Researcher: A proline sits among leucines and glutamates on a helical face of our target, the Hpt domain protein from Anaerotruncus colihominis.

The target sequence is: MEFGQLLRDIGVDEKATLERFGGMSELLKKFILKFPEDPTYGRLVNVIENGVLEDVEREVHTLKGLTANLGISGLNQICSECLDYLRQRKTTLLPELYLRIQEEYDRVVELISEYHS

The starting minibinder, 67 residues long, is: GLTPKQRAAARADALNGRLLLRVDRYLRKIREASGGDPEAEEAYRRARREKDRLLEKLARRVARRAQ

The two are predicted to dock like this:
Amino acid sequence: MEFGQLLRDIGVDEKATLERFGGMSELLKKFILKFPEDPTYGRLVNVIENGVLEDVEREVHTLKGLTANLGISGLNQICSECLDYLRQRKTTLLPELYLRIQEEYDRVVELISEYHS
Amino acid sequence: GLTPKQRAAARADALNGRLLLRVDRYLRKIREASGGDPEAEEAYRRARREKDRLLEKLARRVARRAQ
Repeated sequence: MEFGQLLRDIGVDEKATLERFGGMSELLKKFILKFPEDPTYGRLVNVIENGVLEDVEREVHTLKGLTANLGISGLNQICSECLDYLRQRKTTLLPELYLRIQEEYDRVVELISEYHS
Repeated sequence: GLTPKQRAAARADALNGRLLLRVDRYLRKIREASGGDPEAEEAYRRARREKDRLLEKLARRVARRAQ
């Protein structure tokens, strides 16, 4: 699989993201391929498990920022929705949003894993 | 020893399993709240269906990796 196809499969906003990286395509590639190694998702799972909403909010905000910088638009959008409900302490929808984060995160990580194959 | 790819896959499965367990606790809490709020009941049913679907998906992936 070519790297360009990986970006299209993930749904990366390629033009805007490469522009943020100053046109440095190898640097963008390095950061996309290392995304599964970023500790933020693991920290998010930990703080969700412990039930402290302020900590969940911080980690969702961090994940939102990371995905925005990398152009991982699907996961970024879900994080934005989740952050909105967290800030309002509207907890009824949080389980569904956490599941959407998990599914999209997992989809992205699986695609990157297949690229390395 | 596990390869780096195998370690990453195992870590992802563990994280996803932990998240599903926490969501299950939230769903139990929502169900324990007094009924009568249609929005809460619909959110509960949607999240339960999605949790079950993702749990099945995780179980199938774990089985494939064990082959």

How do they meet?

Modeller: Binder helix 1 lies across the target's Tyr41, Val45 and Pro95, while helix 2 faces its Leu99 and the acidic Glu96, Glu103 and Asp106. All structures and binding effects here are computed, not measured.

Researcher: What happens with lysine in place of the binder's Arg18, alanine in place of Arg46 and tyrosine in place of Arg65?

Modeller: Predicted affinity falls sharply. Position 18 loses its salt bridge to target Glu49, position 46 loses its bridge to Glu96, and position 65 stops grazing Glu110. Weaker charge pairing is a plausible cause, though no mutation is isolated.

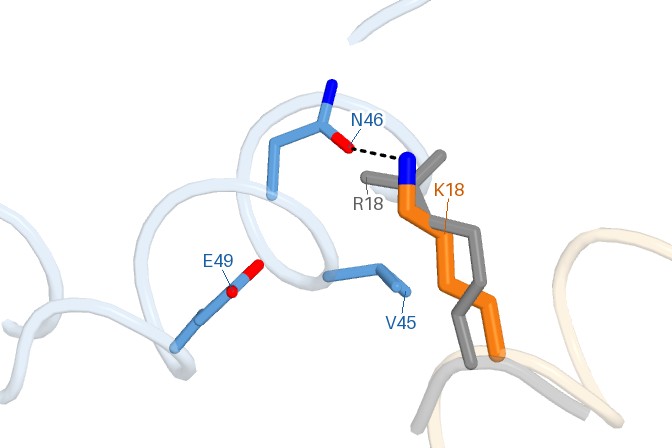
Lysine (orange) in place of Arg18 (gray), with target Val45, Asn46 and Glu49 (blue). The close-ups each come from a single predicted structure, whose polar contacts are dashed; the discussion ignores those that don't recur across predictions.

Researcher: And glutamate in place of Arg22, lysine in place of Ile30 and tyrosine in place of Arg61?

Modeller: This variant scores far below the start. Originally, Arg22 hydrogen-bonds to the target's Ile48 backbone beside Glu49, Ile30 brushes its Pro95, and Arg61 pairs with its Asp106. The variant cannot be placed reliably, so repulsion from Glu49 is only a guess.

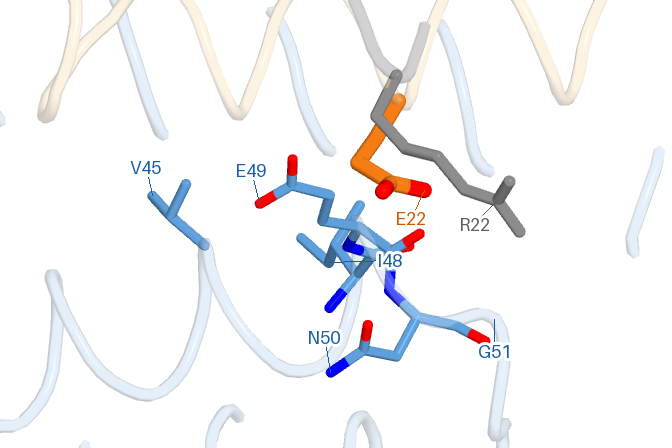
Glutamate in place of Arg22, overlaid on the earlier pose near target Ile48 and Glu49.

Researcher: What about threonine in place of Leu19?

Modeller: It is expected to hurt. Leu19, on helix 1, nestles against target Val45, Ile48, Tyr98 and Gln102. Threonine keeps only Gln102 and adds a hydrogen bond to target Tyr41, which apparently cannot make up for the lost hydrophobic packing.

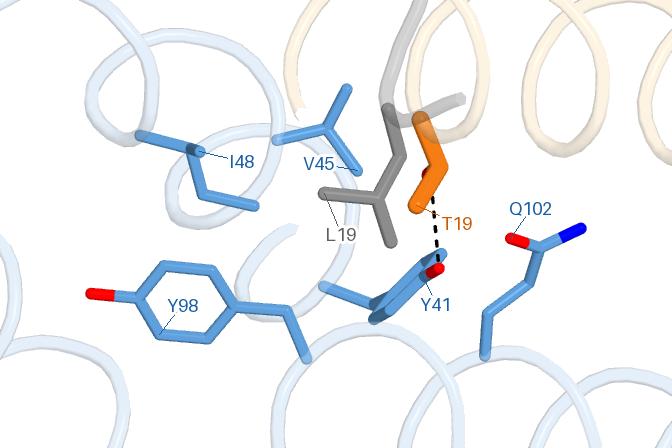
Threonine in place of Leu19, with target Tyr41, Val45, Ile48, Tyr98 and Gln102.

Researcher: Histidine in place of Arg18?

Modeller: Predicted affinity is about level. Histidine only skims target Val45 and gives up arginine's links to Asn46 and Glu49, suggesting these are dispensable. The start remains the running best.

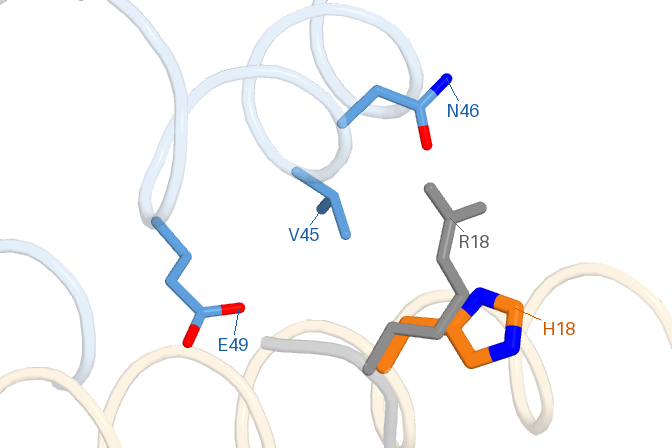
Histidine in place of Arg18, with target Val45, Asn46 and Glu49.

Researcher: Glutamine in place of Leu19?

Modeller: That is predicted to diminish binding greatly. No dependable pose emerges, but as with threonine, a polar group probably suits the target's Val45 and Ile48 poorly.

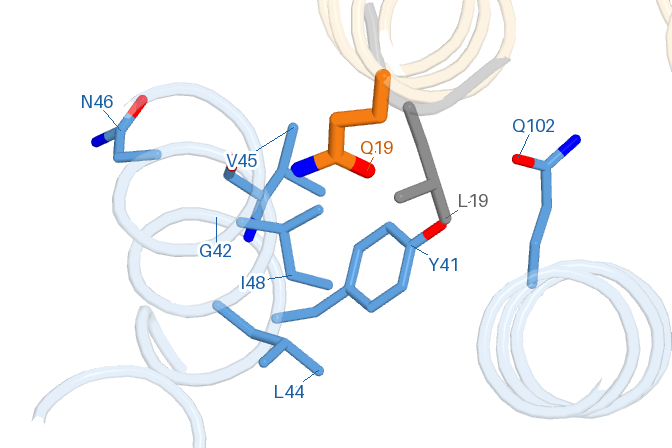
Glutamine in place of Leu19, overlaid on the earlier pose near target Val45 and Ile48.

Researcher: Phenylalanine in place of Arg46?

Modeller: Predicted affinity falls steeply. Arg46, on helix 2, forms a salt bridge with target Glu96, which an uncharged ring cannot do. That may matter, but the variant's placement is too uncertain to tell.

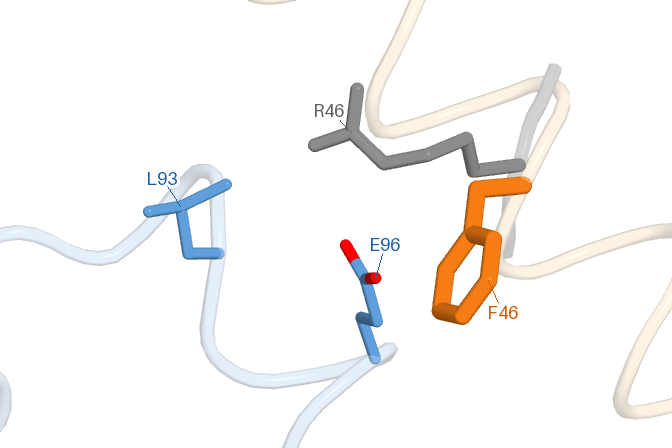
Phenylalanine in place of Arg46, overlaid on the earlier pose near target Leu93 and Glu96.

Researcher: Arginine in place of Glu50?

Modeller: This is predicted to boost binding greatly. Glu50, on helix 2, sits near the like-charged target Glu103. Arginine instead bridges to the target's Glu96 and Glu103 and rests against its Leu99 and Arg100. Turning repulsion into attraction seems to outweigh the nearby positive charge of Arg100. This becomes the running best.

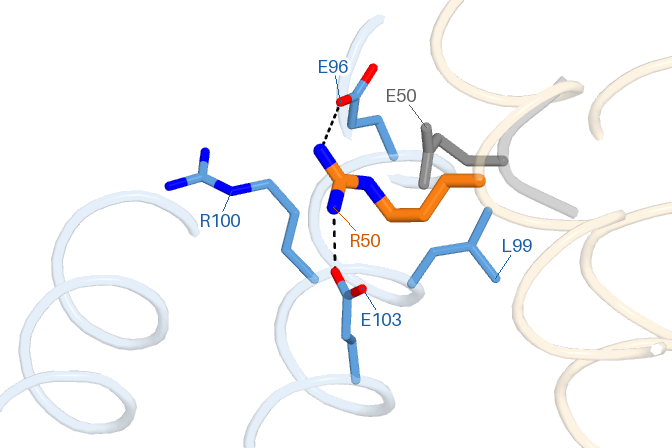
Arginine in place of Glu50, with target Glu96, Leu99, Arg100 and Glu103.

Researcher: On that background, alanine in place of Leu27?

Modeller: Predicted affinity rises, and the mutation is kept. Both side chains touch target Pro95, so the local contact doesn't explain it. Perhaps the smaller one lets helix 1 settle differently: Leu19 now reaches target Tyr41, and Arg22 hydrogen-bonds to the target backbone at Val45 and Asn46.

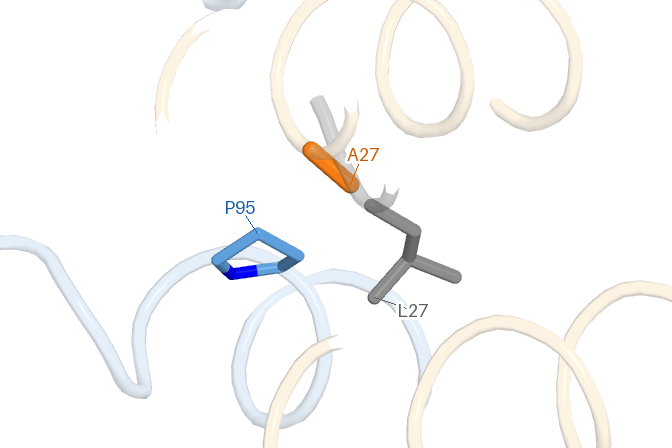
Alanine in place of Leu27, with target Pro95.

Researcher: How about tryptophan in place of both Leu20 and Tyr26, with alanine in place of Arg53?

Modeller: The set scores far below the running best. Trp20 gains a hydrogen bond to target Gln102, but Trp26 loses tyrosine's packing against target Leu94 and Tyr98, and Ala53 drops the salt bridge to target Glu103. Either loss could contribute.

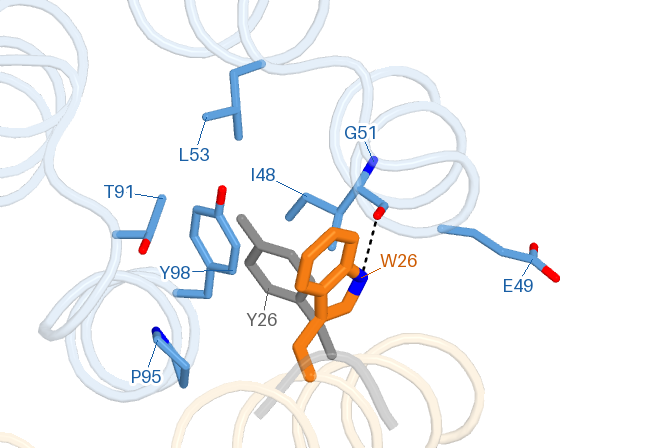
Tryptophan in place of Tyr26, with target Ile48, Pro95 and Tyr98.

Researcher: Proline in place of Arg22, serine in place of Ala27 and phenylalanine in place of Arg46?

Modeller: Together they are expected to hurt badly, and there is no trustworthy pose. Proline cannot reproduce arginine's hydrogen bonds to the target backbone and may distort helix 1. Serine brings polarity beside target Pro95, and Phe46 already fares poorly alone. Their shares can't be separated.

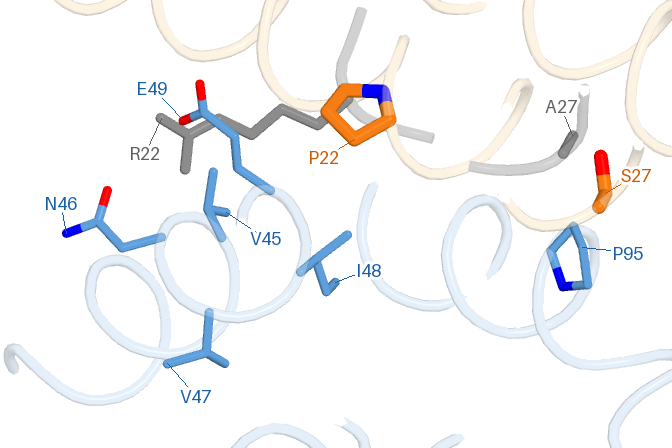
Proline in place of Arg22 and serine in place of Ala27, with target Val45, Asn46 and Pro95.

Researcher: Aspartate in place of Asn16, arginine in place of Lys29 and isoleucine in place of Arg61?

Modeller: Predicted affinity falls a long way. Asn16's hydrogen bonds to target Tyr41 and Asp106 give way to a negative charge beside Asp106. Ile61 loses the bridges to target Asp106 and Glu110, while position 29 stays marginal. The combination likely mismatches this acidic patch.

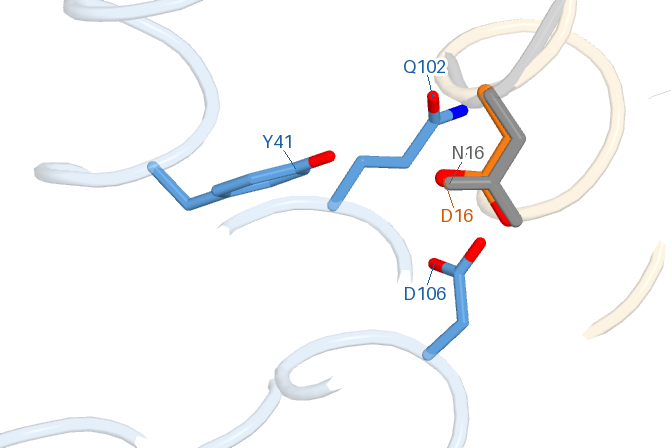
Aspartate in place of Asn16, with target Tyr41, Gln102 and Asp106.

Researcher: Glutamate in place of Arg18?

Modeller: It scores about even with the running best, which stands. Either side chain leans on target Val45, so charge appears to matter little here.

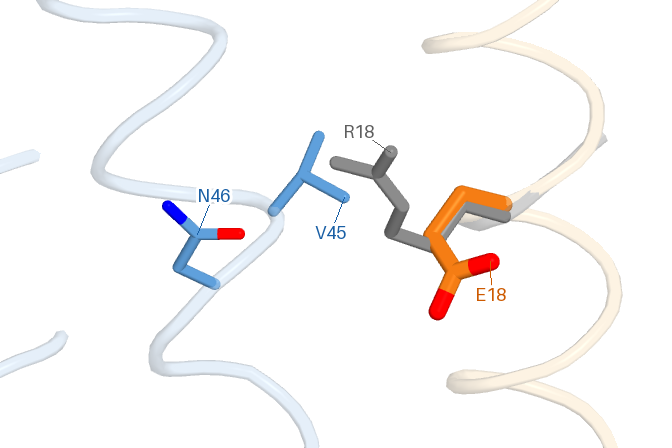
Glutamate in place of Arg18, with target Val45 and Asn46.

Researcher: Serine in place of Ile30?

Modeller: This is predicted to diminish binding severely. Ile30, late in helix 1, covers target Thr91 and Pro95, whereas serine hardly reaches Thr91 and Thr92. The spot seems to need nonpolar bulk.

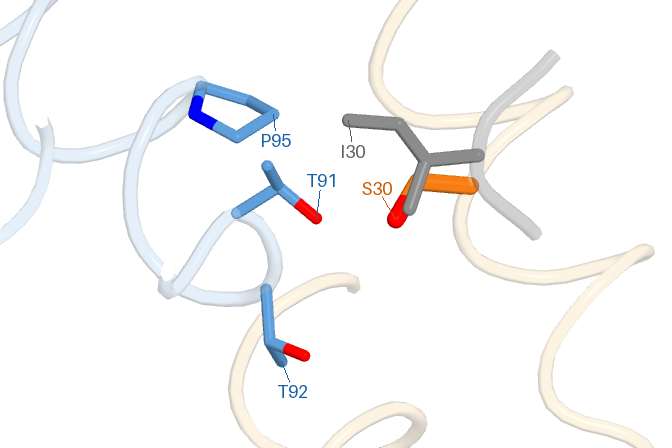
Serine in place of Ile30, with target Thr91, Thr92 and Pro95.

Researcher: Glutamine in place of Leu15?

Modeller: Predicted binding is essentially unchanged, and leucine stays. Leucine lies against target Tyr41 and Gly42; glutamine retains the Tyr41 contact, which may be enough.

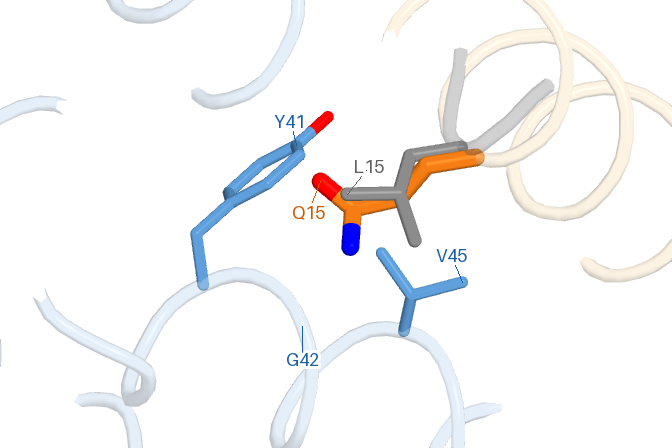
Glutamine in place of Leu15, with target Tyr41, Gly42 and Val45.

Researcher: Arginine in place of Ala12, glutamate in place of Arg18 and lysine in place of Arg48?

Modeller: These are expected to help, and all are carried forward. Where Ala12 has no lasting contact, Arg12 lies against target Val109 and forms a salt bridge with Glu110. Glu18 still touches target Val45, and binder position 48 stays off the interface. The new bridge is a plausible explanation, but no variant isolates it.

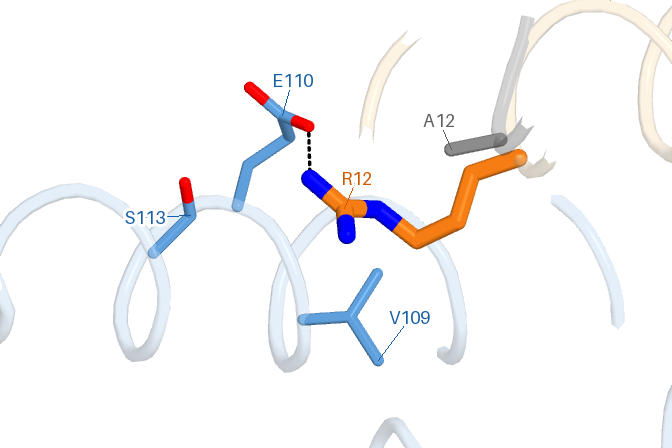
Arginine in place of Ala12, with target Val109, Glu110 and Ser113.

Researcher: Phenylalanine in place of Leu15?

Modeller: It scores below the running best and is not kept. The ring meets target Tyr41 and Gly42 just as leucine does, so the contacts leave the drop unexplained.

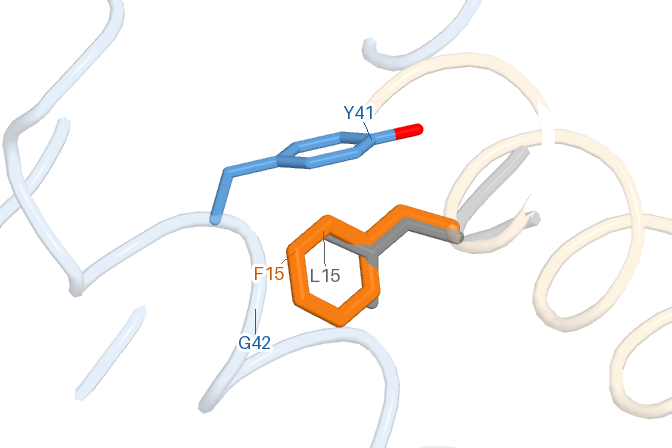
Phenylalanine in place of Leu15, with target Tyr41 and Gly42.

Researcher: Which design is best overall?

Modeller: The one carrying Arg12, Glu18, Ala27, Lys48 and Arg50. It scores far above the start, and its interface is predicted with confidence.

Its sequence is: GLTPKQRAAARRDALNGELLLRVDRYARKIREASGGDPEAEEAYRRAKRRKDRLLEKLARRVARRAQ

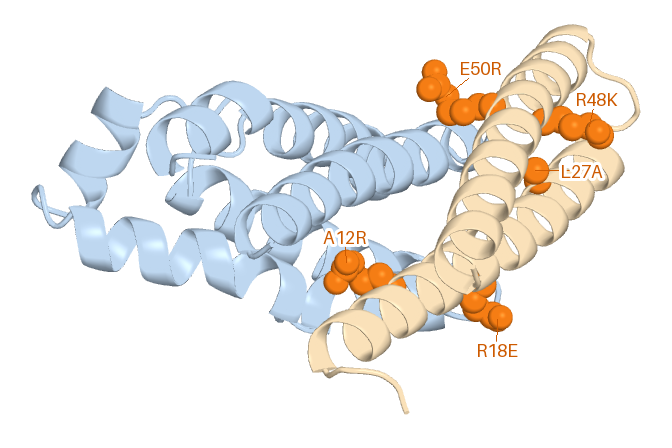
The final complex, with the target pale blue, the binder pale orange and side chains that differ from the start as orange spheres.

Researcher: So what does this target want from a binder?

Modeller: The predictions favor nonpolar packing along helix 1: Leu19 against the target's Val45 and Ile48, and a small Ala27 with a bulkier Ile30 around its Pro95. They also favor arginines facing the target's acidic stretch, most clearly Arg50 between Glu96 and Glu103, with Arg46 nearby. Support for the binder's Arg12, Arg53 and Arg61, its hydrogen-bonding Asn16 and Arg22, and its aromatic Tyr26 comes only from combined mutations.

Binder position 18 tolerates either charge, and position 15 accepts leucine or glutamine. The predictions argue against polar replacements at binder positions 19 and 30, phenylalanine at 15 or 46, and acidic side chains facing the target's Glu103 or, probably, its Asp106.